# Fitting a nanobody to a truncated hemoglobin

How does a binder grip a surface where greasy helical side chains lie beside exposed backbone and charged loops? It has to cover the nonpolar patches while giving partners to the polar groups it takes away from water. That is the problem at this site on the group 1 truncated hemoglobin from Shimazuella. Every structure and change in binding that we discuss is computed, not measured.

Here is the target: MEDESIYDSFGGEKTIAAIVHEFHHLLVTDEKLAHYFQDVNLNHLRIGQMTLLIIYLFGGPNRYHGKNMREIHKGLYISSEAYERAVTHFKKAMKKYNTPIRLMAKVEALLRGVKPHIVMK

And here is the starting nanobody: QVQLVESGGGSVQAGGSLRLSCAASGQTSRLYTLGWFRQAPGKEREGVAALTRFFGTTYYADSVKGRFTVSLDNAKNTVYLQMNSLKPEDTALYYCAAASRFGSPDRPFGDYNYWGQGTQVTVSA

Structure prediction before any mutation:
Amino acid sequence: MEDESIYDSFGGEKTIAAIVHEFHHLLVTDEKLAHYFQDVNLNHLRIGQMTLLIIYLFGGPNRYHGKNMREIHKGLYISSEAYERAVTHFKKAMKKYNTPIRLMAKVEALLRGVKPHIVMK
Amino acid sequence: QVQLVESGGGSVQAGGSLRLSCAASGQTSRLYTLGWFRQAPGKEREGVAALTRFFGTTYYADSVKGRFTVSLDNAKNTVYLQMNSLKPEDTALYYCAAASRFGSPDRPFGDYNYWGQGTQVTVSA
Repeated sequence: MEDESIYDSFGGEKTIAAIVHEFHHLLVTDEKLAHYFQDVNLNHLRIGQMTLLIIYLFGGPNRYHGKNMREIHKGLYISSEAYERAVTHFKKAMKKYNTPIRLMAKVEALLRGVKPHIVMK
Repeated sequence: QVQLVESGGGSVQAGGSLRLSCAASGQTSRLYTLGWFRQAPGKEREGVAALTRFFGTTYYADSVKGRFTVSLDNAKNTVYLQMNSLKPEDTALYYCAAASRFGSPDRPFGDYNYWGQGTQVTVSA
């Protein structure tokens, strides 16, 4: 349906949570990105918060109560290259969970719209 | 489908204040940018203030910076425009608008999909 959110296209939160868990794994094991995730004791909390934030971004229920995306990324000086690596990892995570190509394209377009708001100029 | 309904317009003397409200209803979960536009008689519609829902980033036309504040109440799906230090030049029909995509920081008033009917603001000398 033309009014269907990305969240609804995934059929709810279960698959999204699995994708985000894999996405986090790919991020923390990427040598170019690992320095953003140095405190391994926060991994479980970070995965949970990231899942809630992604669900909200995808048009699902807003159960996220942490810092907004701008505040989370403030002071990290994320480069365009680092952001593009993250998008690639998200695509790999979606592929692992057999996400249809059309839905992957919608998610990628959304993540491209996010880029100007968090990447350092 | 999305519906936007403005309220809070009226008449005020220069130096006064008004707060506009815009209640959004329908499939609002995909609205990523919300904004206020205005159109004075005989002039083109112009962007006034915008807010990104997810980032909280705000943008303002130079003519209203420091005087107007845009804000969002997510629980009520309502965007507000607080207008202080009003001038006769602010007289216009004010429209609420929303986009189903993130706005660009370089063009924060482009590509809005949904529009309200407008609420009149009149500022007398």

Numbering runs sequentially along each chain, not by an antibody scheme. Each step makes replacements in the binder, starting from the best design so far, which we call the baseline.

## 1. R30H and D106V

In CDR1, Arg30 hydrogen-bonds to the backbone of target Glu2 and lies against Asp3 and Ser5. In CDR3, Asp106 grazes target Lys121. Following these replacements, predicted binding is reduced. No reliable pose emerges, though histidine may lack the reach of arginine.

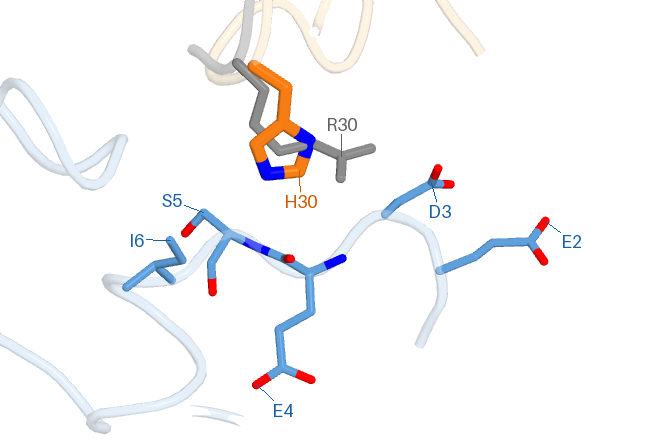
R30H laid onto the earlier pose near target Glu2, Asp3 and Ser5, with the old side chain gray, the new one orange and target residues blue. These views use one predicted model apiece and draw its polar contacts as dashes; the description keeps to bonds found in a majority of the models.

## 2. S29A and Y32H

Both CDR1 residues hydrogen-bond to target backbone, Ser29 at Gly59 and Tyr32 at Leu57, and the tyrosine also touches target Leu110. The sequence containing S29A and Y32H is predicted to bind far more loosely. Its placement is uncertain, but removing both hydroxyls plausibly costs those bonds.

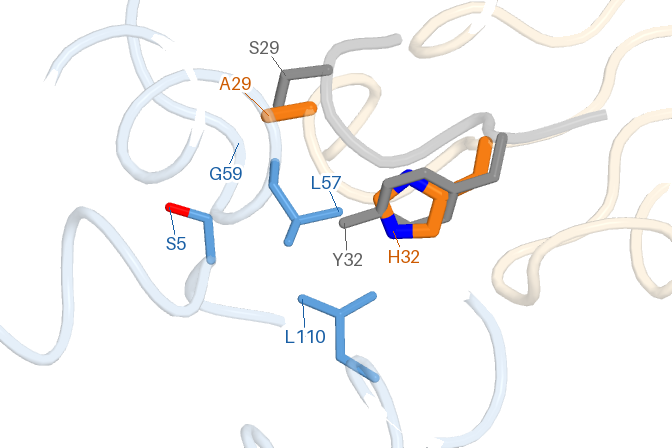
Y32H and S29A with target Ser5, Leu57, Gly59 and Leu110.

## 3. S29F and G56E

Ser29 has its bond to target Gly59, while Gly56 in CDR2 has no lasting contact. Introducing S29F and G56E is expected to raise binding, and this becomes our baseline.

Phe29 now spreads over target Glu4, Ser5 and Gly59, and Glu56 meets target Asn68. The added surface apparently outweighs losing the serine's bond and Arg30's packing against target Asp3, though we cannot divide the credit between the replacements.

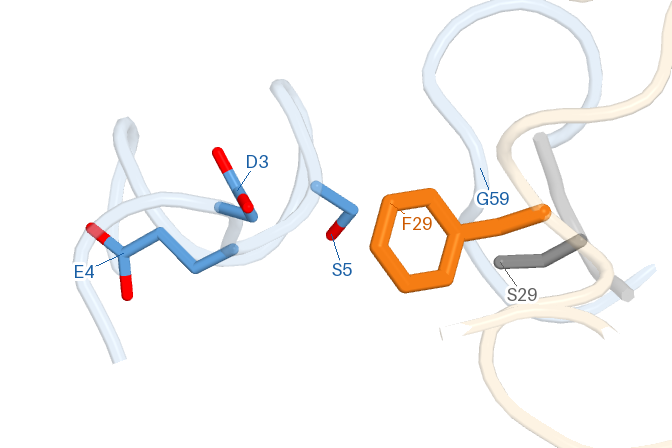
S29F with target Asp3, Glu4, Ser5 and Gly59.

## 4. R53F and F54I

In CDR2, Arg53 only brushes target Tyr56. Phe54 rests against target Tyr56, Leu57 and Met69, and shares a backbone hydrogen bond with that methionine. Following these replacements, computed binding is sharply reduced. We get no dependable structure, but a shorter, branched isoleucine may fail to fill the ring's space.

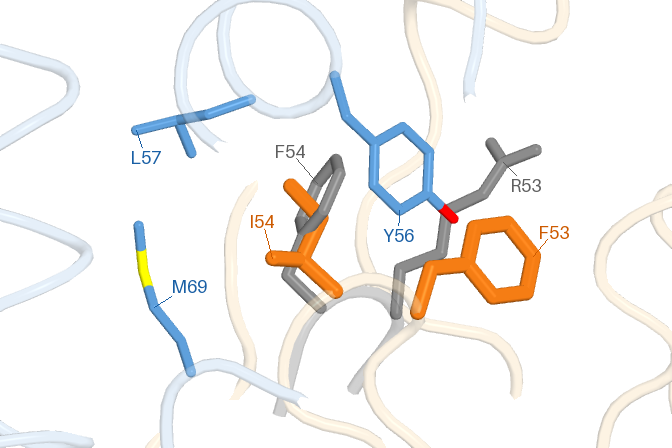
F54I and R53F with target Tyr56, Leu57 and Met69.

## 5. Y32F and E56S

Tyr32 engages target Leu57 and Leu110, and Glu56 leans on target Asn68. The sequence containing Y32F and E56S binds more loosely in the prediction.

Phe32 still touches Leu110 but has no hydroxyl for the Leu57 backbone, and Ser56 hardly reaches Asn68. Nearby, the binder's backbone bonds to target Met69 and Arg70 give way to one with Asn68, so either loop could account for the loss.

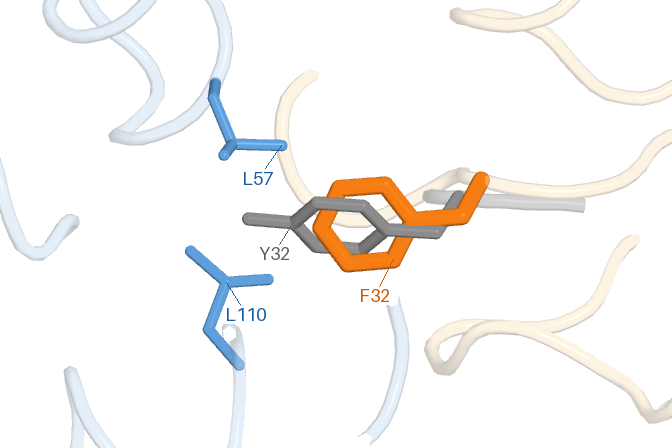
Y32F with target Leu57 and Leu110.

## 6. F55W and E56R

Phe55 nestles among target Met69, Arg70, Val114, His117 and Ile118, next to Glu56 on target Asn68. Introducing F55W and E56R is predicted to lower binding greatly. With no trustworthy pose, we can only suspect that tryptophan is too bulky, or that a positive charge sits poorly near target Arg70.

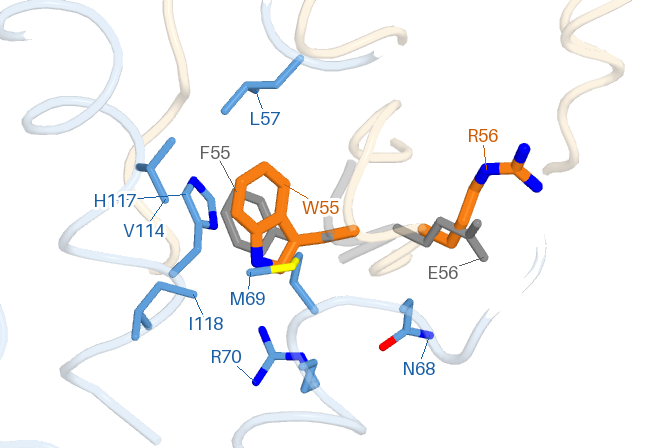
F55W and E56R with target Asn68, Met69, Arg70, Val114, His117 and Ile118.

## 7. F29L and F102Y

Phe29 covers target Glu4, Ser5 and Gly59, while Phe102 in CDR3 lies across target Leu57, Leu110, Gly113, Val114 and His117. Following these replacements, modelled binding is much reduced, and the arrangement is unresolved. Perhaps the largely nonpolar patch resists burying a hydroxyl, or leucine covers too little of the target's loops.

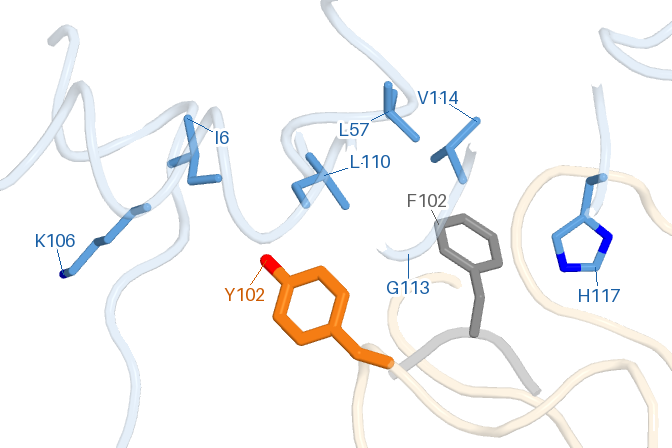
F102Y with target Leu57, Leu110, Gly113, Val114 and His117.

## 8. F29S and F102L

We take the same rings, Phe29 on the target's loops and Phe102 on its helices. The sequence containing F29S and F102L is computed to bind more loosely.

Ser29 recovers its bond to target Gly59 but gives up Glu4 and Ser5. Leu102 keeps target Leu110, Gly113 and Val114 while losing Leu57 and His117. Contacts also shift elsewhere, but less buried surface is a likely explanation.

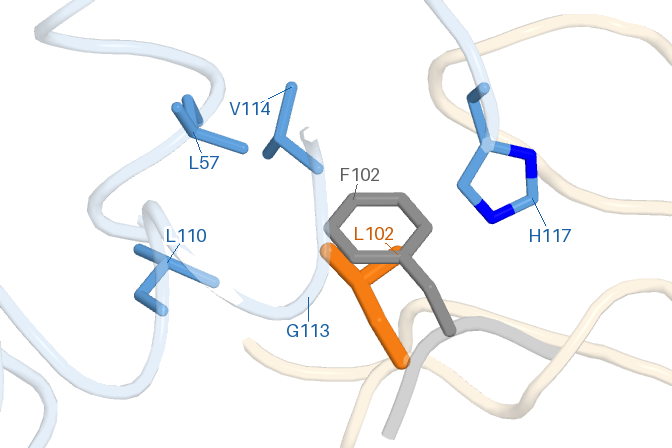
F102L with target Leu57, Leu110, Gly113, Val114 and His117.

## 9. Y32N and E56Y

Tyr32 spans target Leu57 and Leu110, and Glu56 contacts target Asn68. Introducing Y32N and E56Y is expected to lower binding steeply. There is no firm geometry to inspect, but asparagine is probably too short to do the tyrosine's job, and the new ring at position 56 may add to the cost.

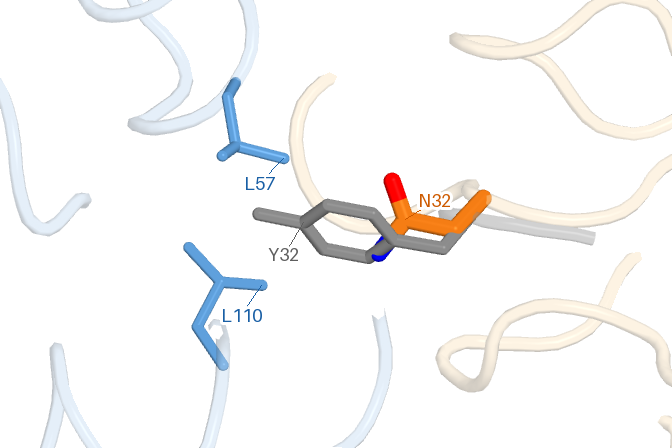
Y32N with target Leu57 and Leu110.

## 10. F55Y and F102L

Phe55 and Phe102 both press against target Val114 and His117. Following these replacements, predicted binding is greatly reduced, with no convincing pose. Leu102 still permits a pose in step 8, which casts suspicion on the new hydroxyl at position 55, although neither step isolates it.

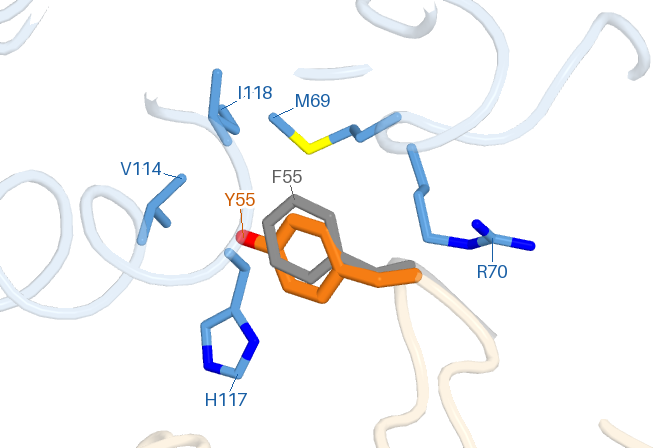
F55Y with target Met69, Arg70, Val114, His117 and Ile118.

## 11. F29L and Y32D

Back in CDR1, Phe29 lies over target Glu4, Ser5 and Gly59, and Tyr32 reaches target Leu57 and Leu110. The sequence containing F29L and Y32D is predicted to bind much more loosely. Its contacts cannot be assigned, but aspartate would put a charge beside leucines and cannot normally donate a hydrogen bond.

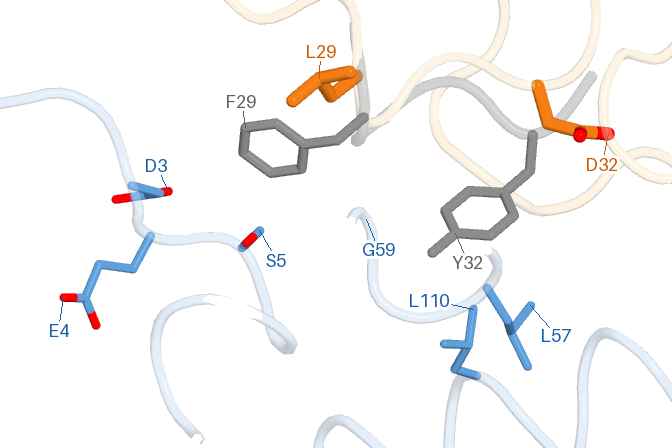
F29L and Y32D with target Glu4, Ser5, Leu57, Gly59 and Leu110.

## 12. F54M and E56L

Phe54 sits against target Tyr56, Leu57 and Met69, and Glu56 against target Asn68. Introducing F54M and E56L lowers computed binding.

Met54 retains target Tyr56 and Leu57 but loses Met69, and Leu56 only skims Asn68. The backbone bonds to target Met69 and Arg70 disappear too, suggesting that the baseline side chains help seat CDR2.

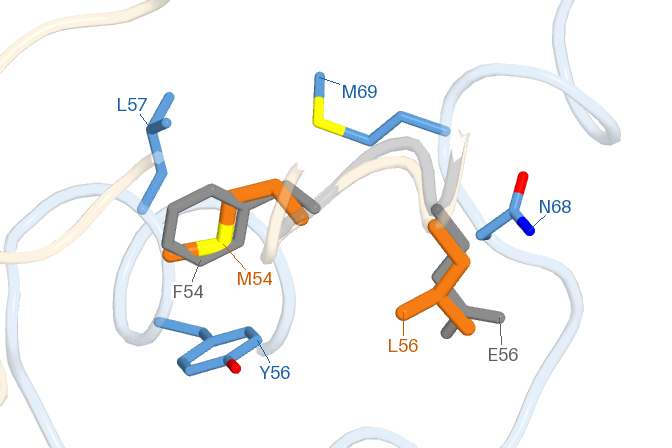
F54M and E56L with target Tyr56, Leu57, Asn68 and Met69.

## 13. R30Y and T57E

In this baseline, Arg30 only grazes target Asp3, as Thr57 does target Arg70. Following these replacements, modelled binding is reduced.

Tyr30 makes only glancing contacts, yet Glu57 gains a salt bridge to target Arg70 and a hydrogen bond to His117. Meanwhile Phe54 loses its backbone bond to target Met69, and Phe102 leaves His117. The new polar contacts apparently do not repay what is disturbed.

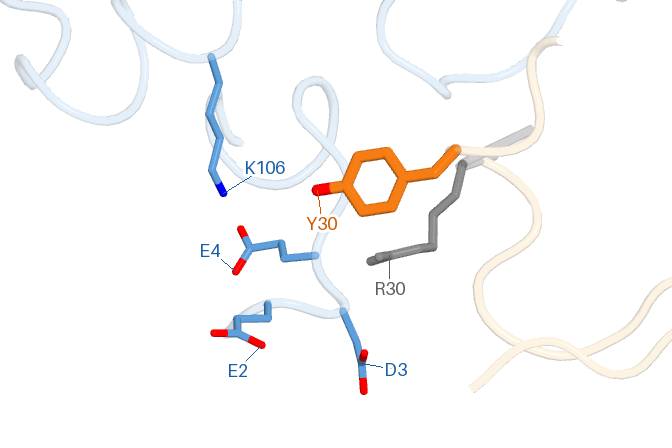
R30Y with target Glu2, Asp3, Glu4 and Lys106.

## 14. T33G and D111N

Neither Thr33 in CDR1 nor Asp111 in CDR3 touches the target consistently. The sequence containing T33G and D111N is predicted to bind more tightly, so we carry both forward.

The new residues make no lasting contact either, although binder Thr52 now meets target His117. The loops may settle differently, but the contacts give no clear explanation.

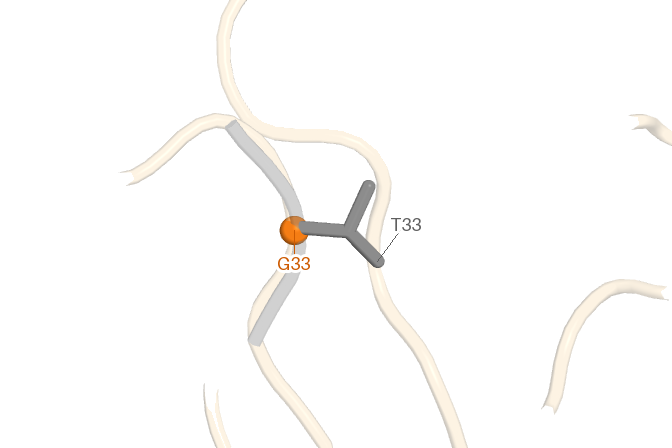
T33G, with no target residue near enough to draw.

## 15. G103S and N113D

In CDR3, Gly103 bonds through its backbone to target His117, while Asn113 has no regular partner on the target. Introducing G103S and N113D is expected to raise binding, and both join the baseline.

Ser103 keeps the same bond, and Asp113 stays out of steady contact. Serine might stiffen the loop, but the contacts do not account for the gain.

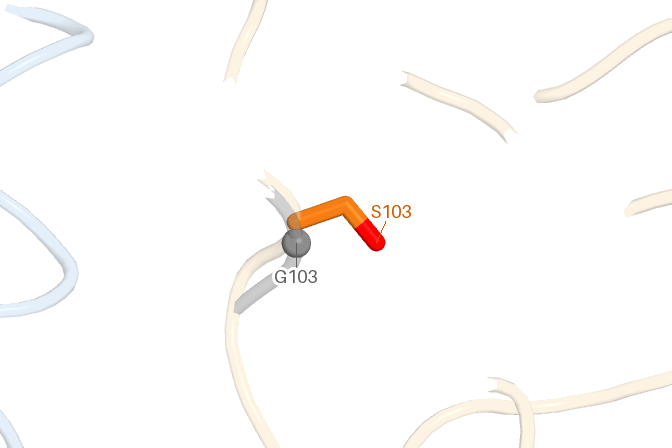
G103S, with no target residue near enough to draw.

## What this target wants

The best design carries S29F, T33G, G56E, G103S, D111N and N113D. It is predicted to bind far better than the start, through a confidently modelled interface.

Its sequence is: QVQLVESGGGSVQAGGSLRLSCAASGQTFRLYGLGWFRQAPGKEREGVAALTRFFETTYYADSVKGRFTVSLDNAKNTVYLQMNSLKPEDTALYYCAAASRFSSPDRPFGNYDYWGQGTQVTVSA

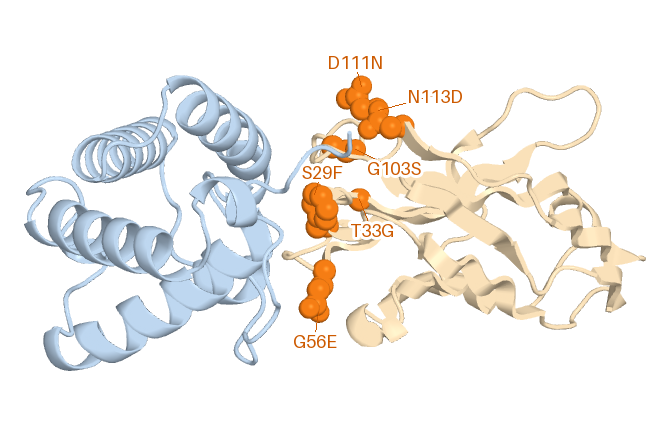
The final complex, with the target pale blue, the binder pale orange and side chains that differ from the start as orange spheres.

The predictions favor an aromatic core on the binder: Phe54, Phe55 and Phe102 over the target's mostly nonpolar helical surface, and Tyr32 offering a ring to target Leu110 and a hydroxyl to the Leu57 backbone. Toward the edges, they favor Phe29 against the target's loops and Glu56, which in the final model hydrogen-bonds to target Asn68. Binder Arg30 ends in a salt bridge with target Asp3.

They also favor keeping the backbone bonds from binder positions 54, 55 and 103 to target Met69, Arg70 and His117, respectively. Because replacements come in pairs, individual preferences remain inferences. Still, the designs that shrink, enlarge or add polarity to the core rings all lose predicted binding, so the predictions favor leaving those rings alone and exploring the loop positions around them.